Substitutions in an antibody Fv against the TOC75-3 POTRA domain

The surface covered by this antibody Fv centred on a short helix and its neighbouring loops, where acidic side chains lay beside a hydrophobic patch and exposed backbone. It belonged to the POTRA domain of chloroplastic TOC75-3 from Arabidopsis thaliana.

Target sequence: DEEQSPDWDSHGLPANIVVQLNKLSGFKKYKVSDIMFFDRRRQTTIGTEDSFFEMVSIRPGGVYTKAQLQKELETLATCGMFEKVDLEGKTKPDGTLGVTISFAES

Starting Fv: VH: QVQLVQSGAEVKKPGASVKVSCKASGYFYGLIVIHWVRQAPGQGLEWMGRIKFKNGDTKYAPRLQDRVTMTRDTSTSTVYMELSSLRSEDTAVYYCARGLRSIISYWGQGTTVTVSS VL: DVVMTQSPLSLPVTLGQPASISCKSSQSLVNSRGFNQLNWFQQRPGQSPRRLIYEASYRYSGVPDRFSGSGSGTDFTLKISRVEAEDVGVYYCMQGVSSPFTFGQGTRLEIK

Structure prediction before any mutation:
Amino acid sequence: DEEQSPDWDSHGLPANIVVQLNKLSGFKKYKVSDIMFFDRRRQTTIGTEDSFFEMVSIRPGGVYTKAQLQKELETLATCGMFEKVDLEGKTKPDGTLGVTISFAES
Amino acid sequence: QVQLVQSGAEVKKPGASVKVSCKASGYFYGLIVIHWVRQAPGQGLEWMGRIKFKNGDTKYAPRLQDRVTMTRDTSTSTVYMELSSLRSEDTAVYYCARGLRSIISYWGQGTTVTVSS
Amino acid sequence: DVVMTQSPLSLPVTLGQPASISCKSSQSLVNSRGFNQLNWFQQRPGQSPRRLIYEASYRYSGVPDRFSGSGSGTDFTLKISRVEAEDVGVYYCMQGVSSPFTFGQGTRLEIK
Repeated sequence: DEEQSPDWDSHGLPANIVVQLNKLSGFKKYKVSDIMFFDRRRQTTIGTEDSFFEMVSIRPGGVYTKAQLQKELETLATCGMFEKVDLEGKTKPDGTLGVTISFAES
Repeated sequence: QVQLVQSGAEVKKPGASVKVSCKASGYFYGLIVIHWVRQAPGQGLEWMGRIKFKNGDTKYAPRLQDRVTMTRDTSTSTVYMELSSLRSEDTAVYYCARGLRSIISYWGQGTTVTVSS
Repeated sequence: DVVMTQSPLSLPVTLGQPASISCKSSQSLVNSRGFNQLNWFQQRPGQSPRRLIYEASYRYSGVPDRFSGSGSGTDFTLKISRVEAEDVGVYYCMQGVSSPFTFGQGTRLEIK
């Protein structure tokens, strides 16, 4: 079930920019190259801490639609642990999407 | 990088208590859970309980709940496990381990507690 | 309590050959989000346990790709595609779906 045709890429967007979730195409799939968590209160990026992945259903290397990413954000926003949570993409030269989930804890 | 550094070895008599500390260095999120796991000589691993770092909420293994207490100090990023009414069967290496809810990822170096008369 | 059963308990392996360790749980480890709450740890002689696999199949950073995990529900497997001398130690599975969290008995891997 491996699809060799890349229907995921950030093509048509400049590389290395932050793209808000609502600006992604609903007709594309995005391969997620990495996932980062940003703590807004401490103004610091949580690195590749693997235990934080229990909070999300997306994983590095996975391919997702805009709708799937939106559902992930909605799940985080409604779980009661965060005052604020956003999901943003960072476009990569290779056509993949780096995902940053920024949060402020309740 | 994440490290969990535990307090040193303890020798105790039956009936005494022991309190082991576990200090996390590196970034320490408010969502982190610290688990305690022990290993008697030549034996496997036994989960003792966990404490949620942000609010101090605890859950203990039923076998130990009458004797174990876990606390934390947010200002020093340190958790403590205290086991009371020690018996020779409590001789073990005690590990702290860090995770989020159900995932355990980083382990401390272990603290040997020897209970002998 | 969820009972975790590993087999074999002792696993002698020739260097360079594959190794396979089974872990079975007395009840499903699938959580409400569809992920298996099954972890694998390695404990080398004289050392603390170290992380290998989370959620049955995801390797932690720094774990060689010769380690792989598979399985779902109640039946899980850790495989080492080509055993190296540094792989000697005891391997534990652990369930994280229900308190108290429980470990398998351990599988002692040794080079013969």

All structures and binding changes were predicted by computation, and none was checked by measurement. Binder residues are marked heavy or light and numbered sequentially along each chain; unmarked residues belong to the target.

At the start, heavy Y29, L31 and L100 gathered around the target's F52, and heavy S102 hydrogen-bonded to E54 on the same helix. Light R33 bonded to backbone at the helix's end, while light F35, E55 and Y58 surrounded the target's R59 in the following loop.

Variant 1. Heavy S102Y with light Y60G was predicted to make the binder inferior to the running best, here the starting design. Heavy S102, in CDR-H3, had held E54 through both backbone and side chain, whereas light Y60, in CDR-L2, had no stable partner. The variant could not be placed reliably. Tyrosine may have been too large to replace serine's short hydrogen bond, but neither substitution was tested alone.

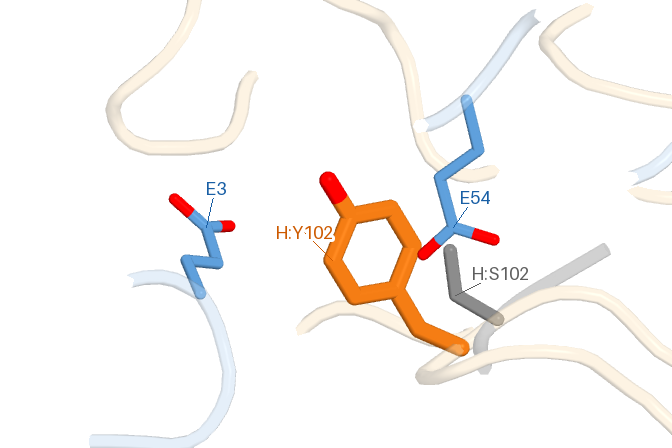
Heavy S102Y is shown with target E3 and E54, the old side chain in gray, the new one in orange and target residues in blue. In every panel, a dashed line is a polar contact in that particular model; only those that persist from model to model count as bonds in the text.

Variant 2. The short version for heavy L100W with light R33I: worse predicted binding. Heavy L100, in CDR-H3, had rested against S51, F52 and M55, and light R33, in CDR-L1, had hydrogen-bonded to the backbone of E54, M55 and V56. No dependable complex emerged. Tryptophan might have crowded the helix, and isoleucine's side chain cannot donate hydrogen bonds.

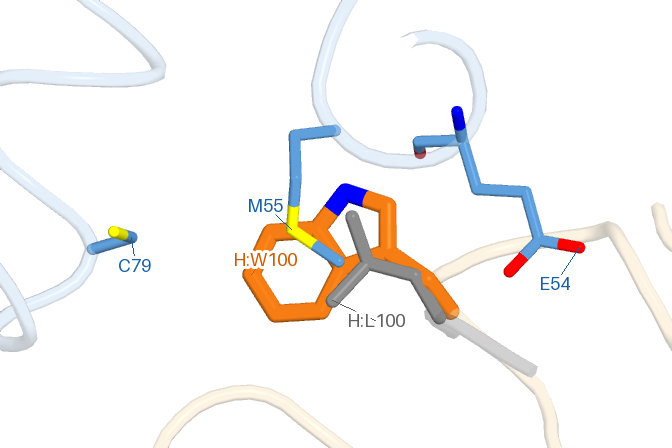
Heavy L100W is shown with target E54, M55 and C79, the old binder overlaid on the new pose.

Variant 3. According to the structural model, heavy K54L/S102H with light Y60K decreased binding. The variant gave up the amine of heavy K54, in CDR-H2, which had bonded to the S106 backbone, and the hydroxyl of heavy S102, which had bonded to E54. Light Y60 had no lasting contact to lose. The new arrangement was uncertain, so the loss of those polar groups was only a plausible cause.

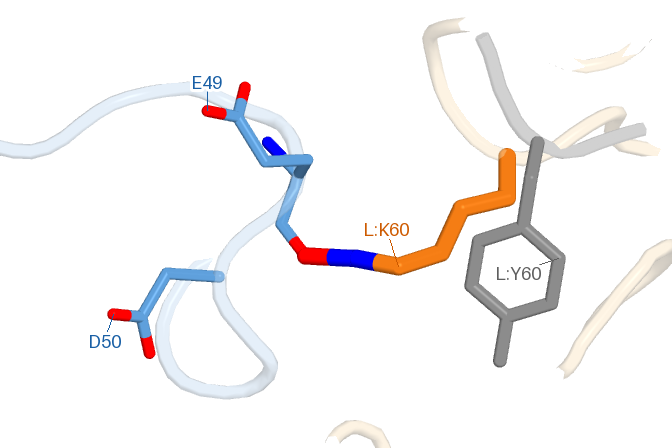
Light Y60K is shown with target E49 and D50.

Variant 4. The modelled interaction of the light R33H variant lost strength against the running best. This lone substitution showed that the position mattered, although it yielded no trustworthy geometry. Histidine is shorter than arginine and mostly uncharged, so it probably suited the backbone carbonyls at the helix's end less well.

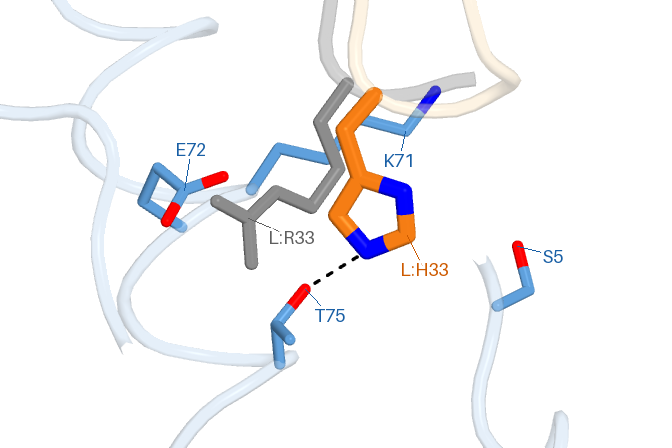
Light R33H is shown with target S5, K71, E72 and T75, the old binder overlaid on the new pose.

Variant 5. For predicted binding, heavy L31Y/G99L with light F35E was harmful. Heavy L31, in CDR-H1, had nestled against F52, M81 and F82; heavy G99 had only grazed S51; and light F35 had lain against S57 and R59. Added bulk near the helix or loss of the light-chain ring could have been responsible, but the new contacts were unresolved.

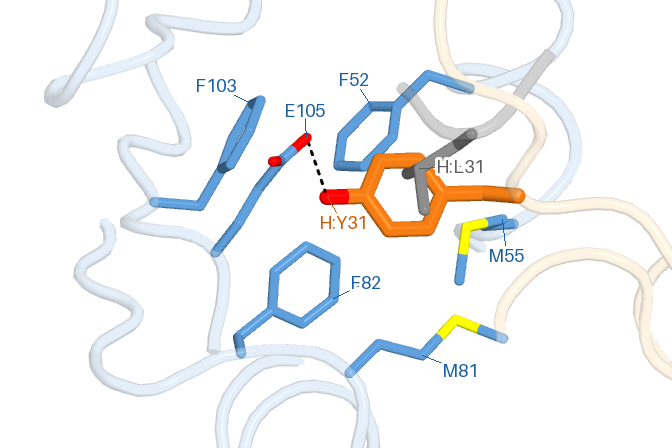
Heavy L31Y is shown with target F52, M55, M81, F82, F103 and E105.

Variant 6. Heavy G30S had a favorable computed effect on binding. This CDR-H1 glycine had only brushed R42 and E105, whereas serine hydrogen-bonded to E105. A small donor beside a carboxylate apparently outweighed the loss of the bond from light R33 to the M55 backbone. The variant became the running best.

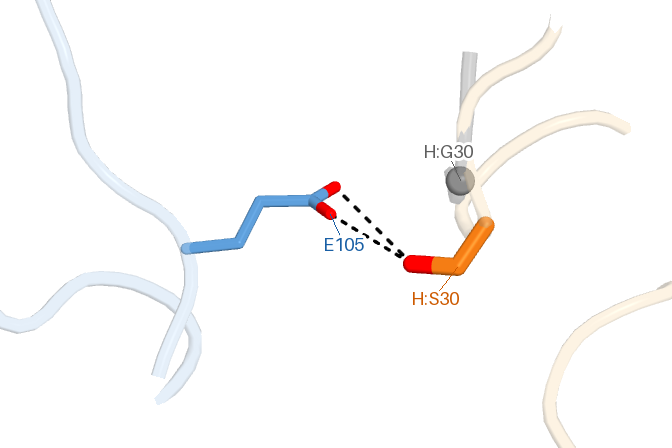
Heavy G30S is shown with target E105.

Variant 7. Heavy Y29M with light E55D was expected to leave the binder far inferior to the running best. Heavy Y29 had packed against I46 and F52 and bonded to the D50 backbone, while light E55 had formed a salt bridge with R59. No reliable placement was found. Methionine lacks the ring and hydroxyl, and aspartate keeps the charge with less reach, so both chains may have lost an anchor.

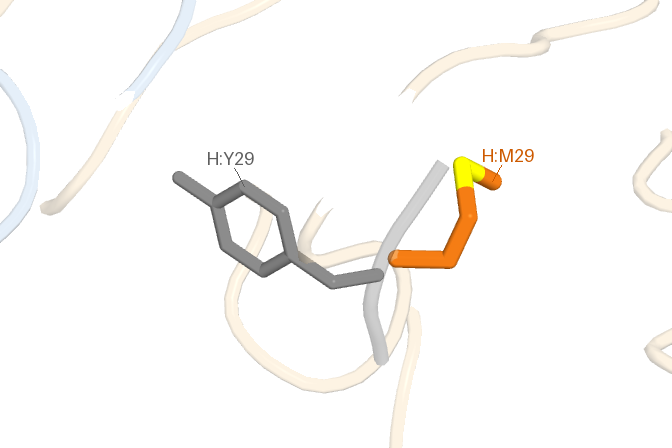
Heavy Y29M is shown with the old binder overlaid on the new pose and no target residue near enough to draw.

Variant 8. In short, heavy I32D/V33Y/I103R gave far better predicted binding. In CDR-H1, heavy D32 hydrogen-bonded to S51 where isoleucine had made no steady contact, while heavy Y33, like the valine before it, found no partner. In CDR-H3, heavy I103 had leaned on E54; arginine instead bonded to the T48 backbone and lay against E49.

Heavy Y29 also gained packing against D39 and S51, and light R33 regained its M55 bond, while heavy Y27 let go of D39 and I46. Arginine plausibly suited this acidic stretch better than isoleucine, but the credit could not be divided. All three substitutions were carried forward.

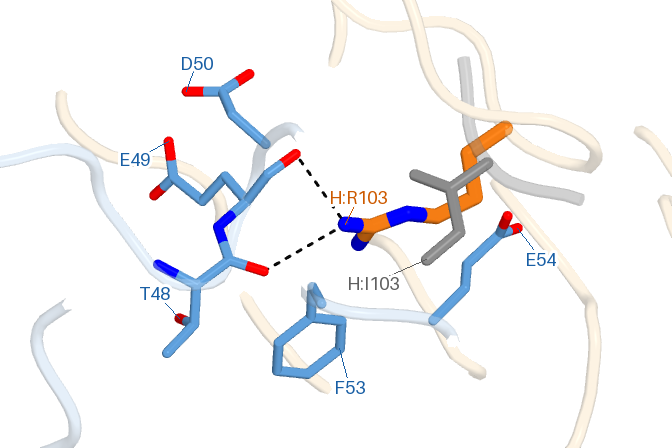
Heavy I103R is shown with target T48, E49, D50, F53 and E54.

Variant 9. In the structural model, heavy L100S with light V97Y slightly increased binding. Heavy S100 kept leucine's packing against D50 and S51 and turned its E54 contact into a hydrogen bond. Light Y97, in CDR-L3, lay against Q4 and bonded to it through its own backbone, where valine had been unengaged.

The binder shifted, bringing heavy L31 and Y33 onto the target's D7, but breaking the bonds from heavy R101 to E54 and from heavy R103 to T48. That trade may explain why the gain was small. Both substitutions joined the running best.

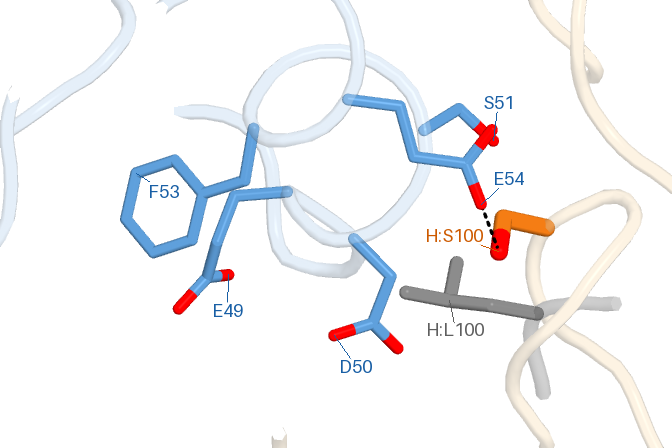
Heavy L100S is shown with target E49, D50, S51, F53 and E54.

Variant 10. The predicted interaction of the heavy S100A variant lost a little strength against the running best. Alanine touched S51 and E54 but could not make serine's hydrogen bond to E54. The binder moved, and heavy L31 and Y33 left the target's D7, while heavy R103 gained bonds to the T48 and E49 backbone. The hydroxyl therefore seemed modestly useful, and serine stayed.

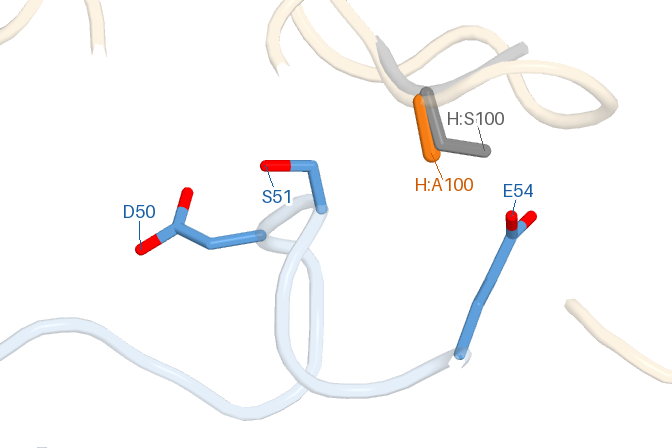
Heavy S100A is shown with target D50, S51 and E54.

Variant 11. For binding to the target, heavy S100G/R103G was computed to be harmful. Heavy G100 scarcely reached the helix that serine had contacted, and heavy G103 exchanged arginine's salt bridge, hydrogen bond and packing at D50 for a backbone bond to E54. New bonds from neighbouring CDR-H3 residues apparently did not compensate. The glycines may also have made the loop more flexible and costlier to order.

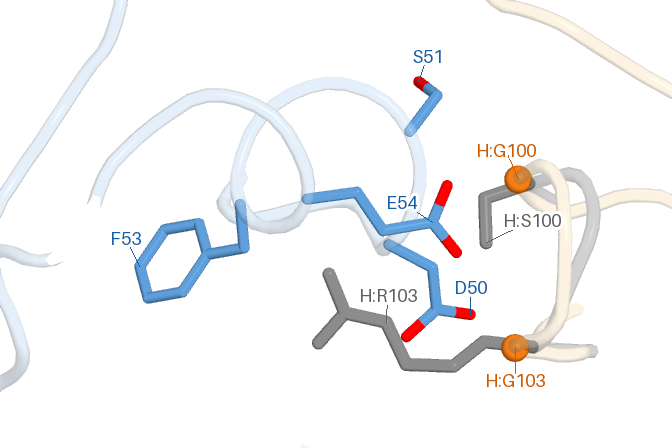
Heavy S100G/R103G is shown with target D50, S51, F53 and E54.

Variant 12. Heavy L31S with light F35E/Y97L had an unfavorable predicted effect on binding. Heavy S31 hydrogen-bonded to S51 but gave up leucine's packing against D7, S51, M55 and M81. Light E35 replaced the ring's contacts at S57 and R59 with a salt bridge to R59, and light L97 lost hold of Q4. The binder also shifted, placing heavy D32 near the like-charged D50. The new polar bonds seemingly did not repay the lost packing and added repulsion.

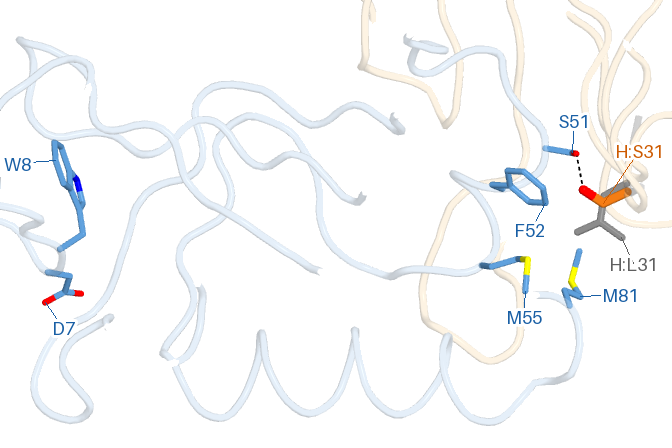
Heavy L31S is shown with target D7, W8, S51, F52, M55 and M81.

Variant 13. In terms of predicted binding, heavy S100A with light R33K left the binder on par with the running best. Heavy A100 touched E54 without bonding to it, and light K33 only skimmed the region where arginine had bonded to E54, V56 and S57. As the binder moved, heavy L31 and Y33 lost the target's D7, but heavy L31 gained F52, and heavy R103 and light Y54 reached E49. The contacts did not readily explain the tie, though lysine's retained charge may have helped. Neither substitution was kept.

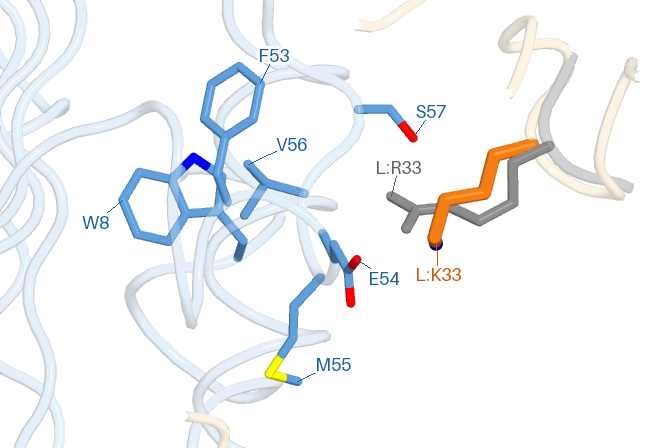
Light R33K is shown with target W8, F53, E54, M55, V56 and S57.

Variant 14. The short version for heavy S30M with light Y58E: little or no predicted change. Heavy M30 traded serine's hydrogen bonds to E105 for hydrophobic contact with M81, while heavy Y27 picked up E105. Light E58, in CDR-L2, hardly met R59 and P60, against which tyrosine had rested. Gains and losses may have cancelled, and the running best was unchanged.

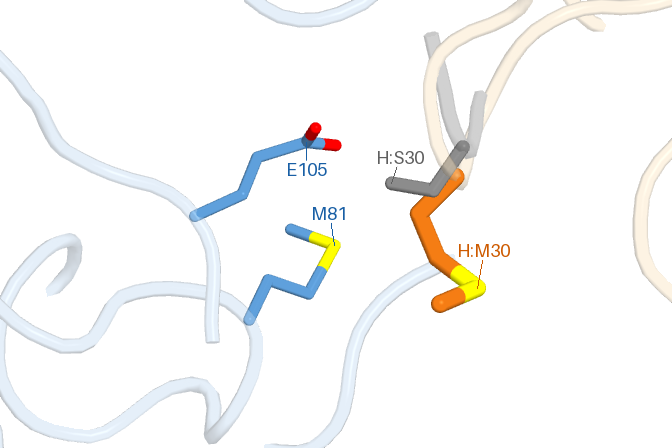
Heavy S30M is shown with target M81 and E105.

Variant 15. According to the model, heavy Y27Q/L31N with light R33M decreased binding. Heavy Q27 preserved tyrosine's contacts with R42, but heavy N31 retained only S51 among leucine's partners. Light M33 lay against V56 and S57 without arginine's hydrogen bonds or charge. A shift also separated heavy Y33 from D7 and broke the salt bridge between heavy R50 and E2. Putting a polar group on the hydrophobic patch and a nonpolar one beside exposed backbone probably mismatched both sites.

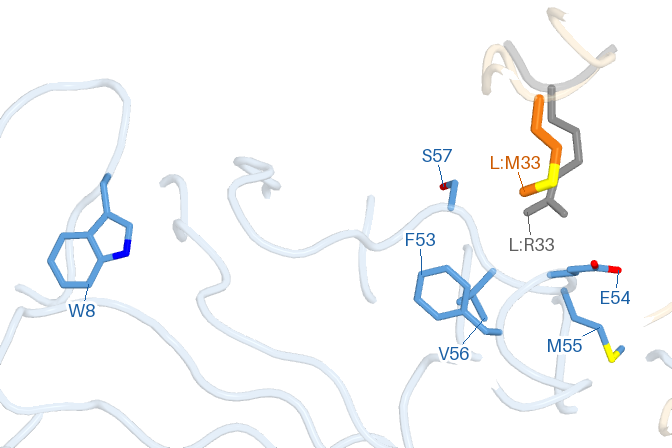
Light R33M is shown with target W8, F53, E54, M55, V56 and S57.

The overall best was variant 9, carrying heavy G30S/I32D/V33Y/L100S/I103R and light V97Y. It was predicted to bind far better than the start, and its interface was modelled with moderate confidence.

Final Fv: VH: QVQLVQSGAEVKKPGASVKVSCKASGYFYSLDYIHWVRQAPGQGLEWMGRIKFKNGDTKYAPRLQDRVTMTRDTSTSTVYMELSSLRSEDTAVYYCARGSRSRISYWGQGTTVTVSS VL: DVVMTQSPLSLPVTLGQPASISCKSSQSLVNSRGFNQLNWFQQRPGQSPRRLIYEASYRYSGVPDRFSGSGSGTDFTLKISRVEAEDVGVYYCMQGYSSPFTFGQGTRLEIK

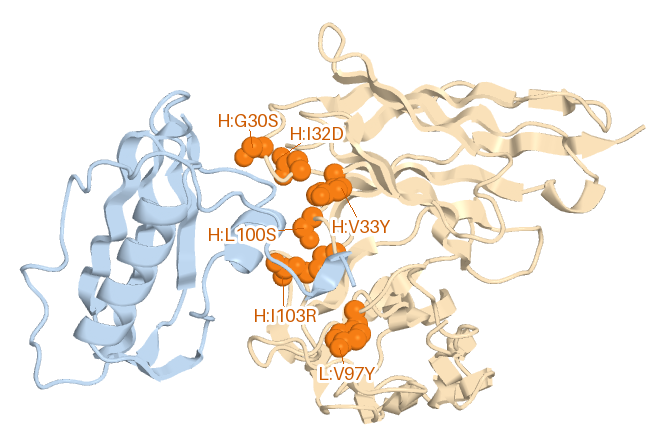
The final complex is shown with the target in pale blue, the binder in pale orange and side chains that differ from the start as orange spheres.

Against the target's acidic helix, the predictions favored a polar, positively charged CDR-H3, with serines at heavy 100 and 102 bonding to E54 and arginine at heavy 103 pairing with D50. That arginine arrived in the largest gain, together with heavy D32 and Y33, which ultimately met the target's S51 and D7. For the hydrophobic patch, they favored an aromatic ring at heavy 29 and leucine at heavy 31. Serine beat glycine at heavy 30, and methionine was tolerated there in combination.

At the loop after the helix, the predictions favored a long, positive side chain at light 33, with light F35 and E55 beside the target's R59. Light Y97 and the basic heavy R50, K52, K59 and R101 extended the interface over the acidic N-terminus. They disfavored histidine at light 33 and, on evidence from combined substitutions only, bulky rings at heavy 100 or 102, glycines at heavy 100 and 103, and polar replacements for the packing residues at heavy 31 and light 35.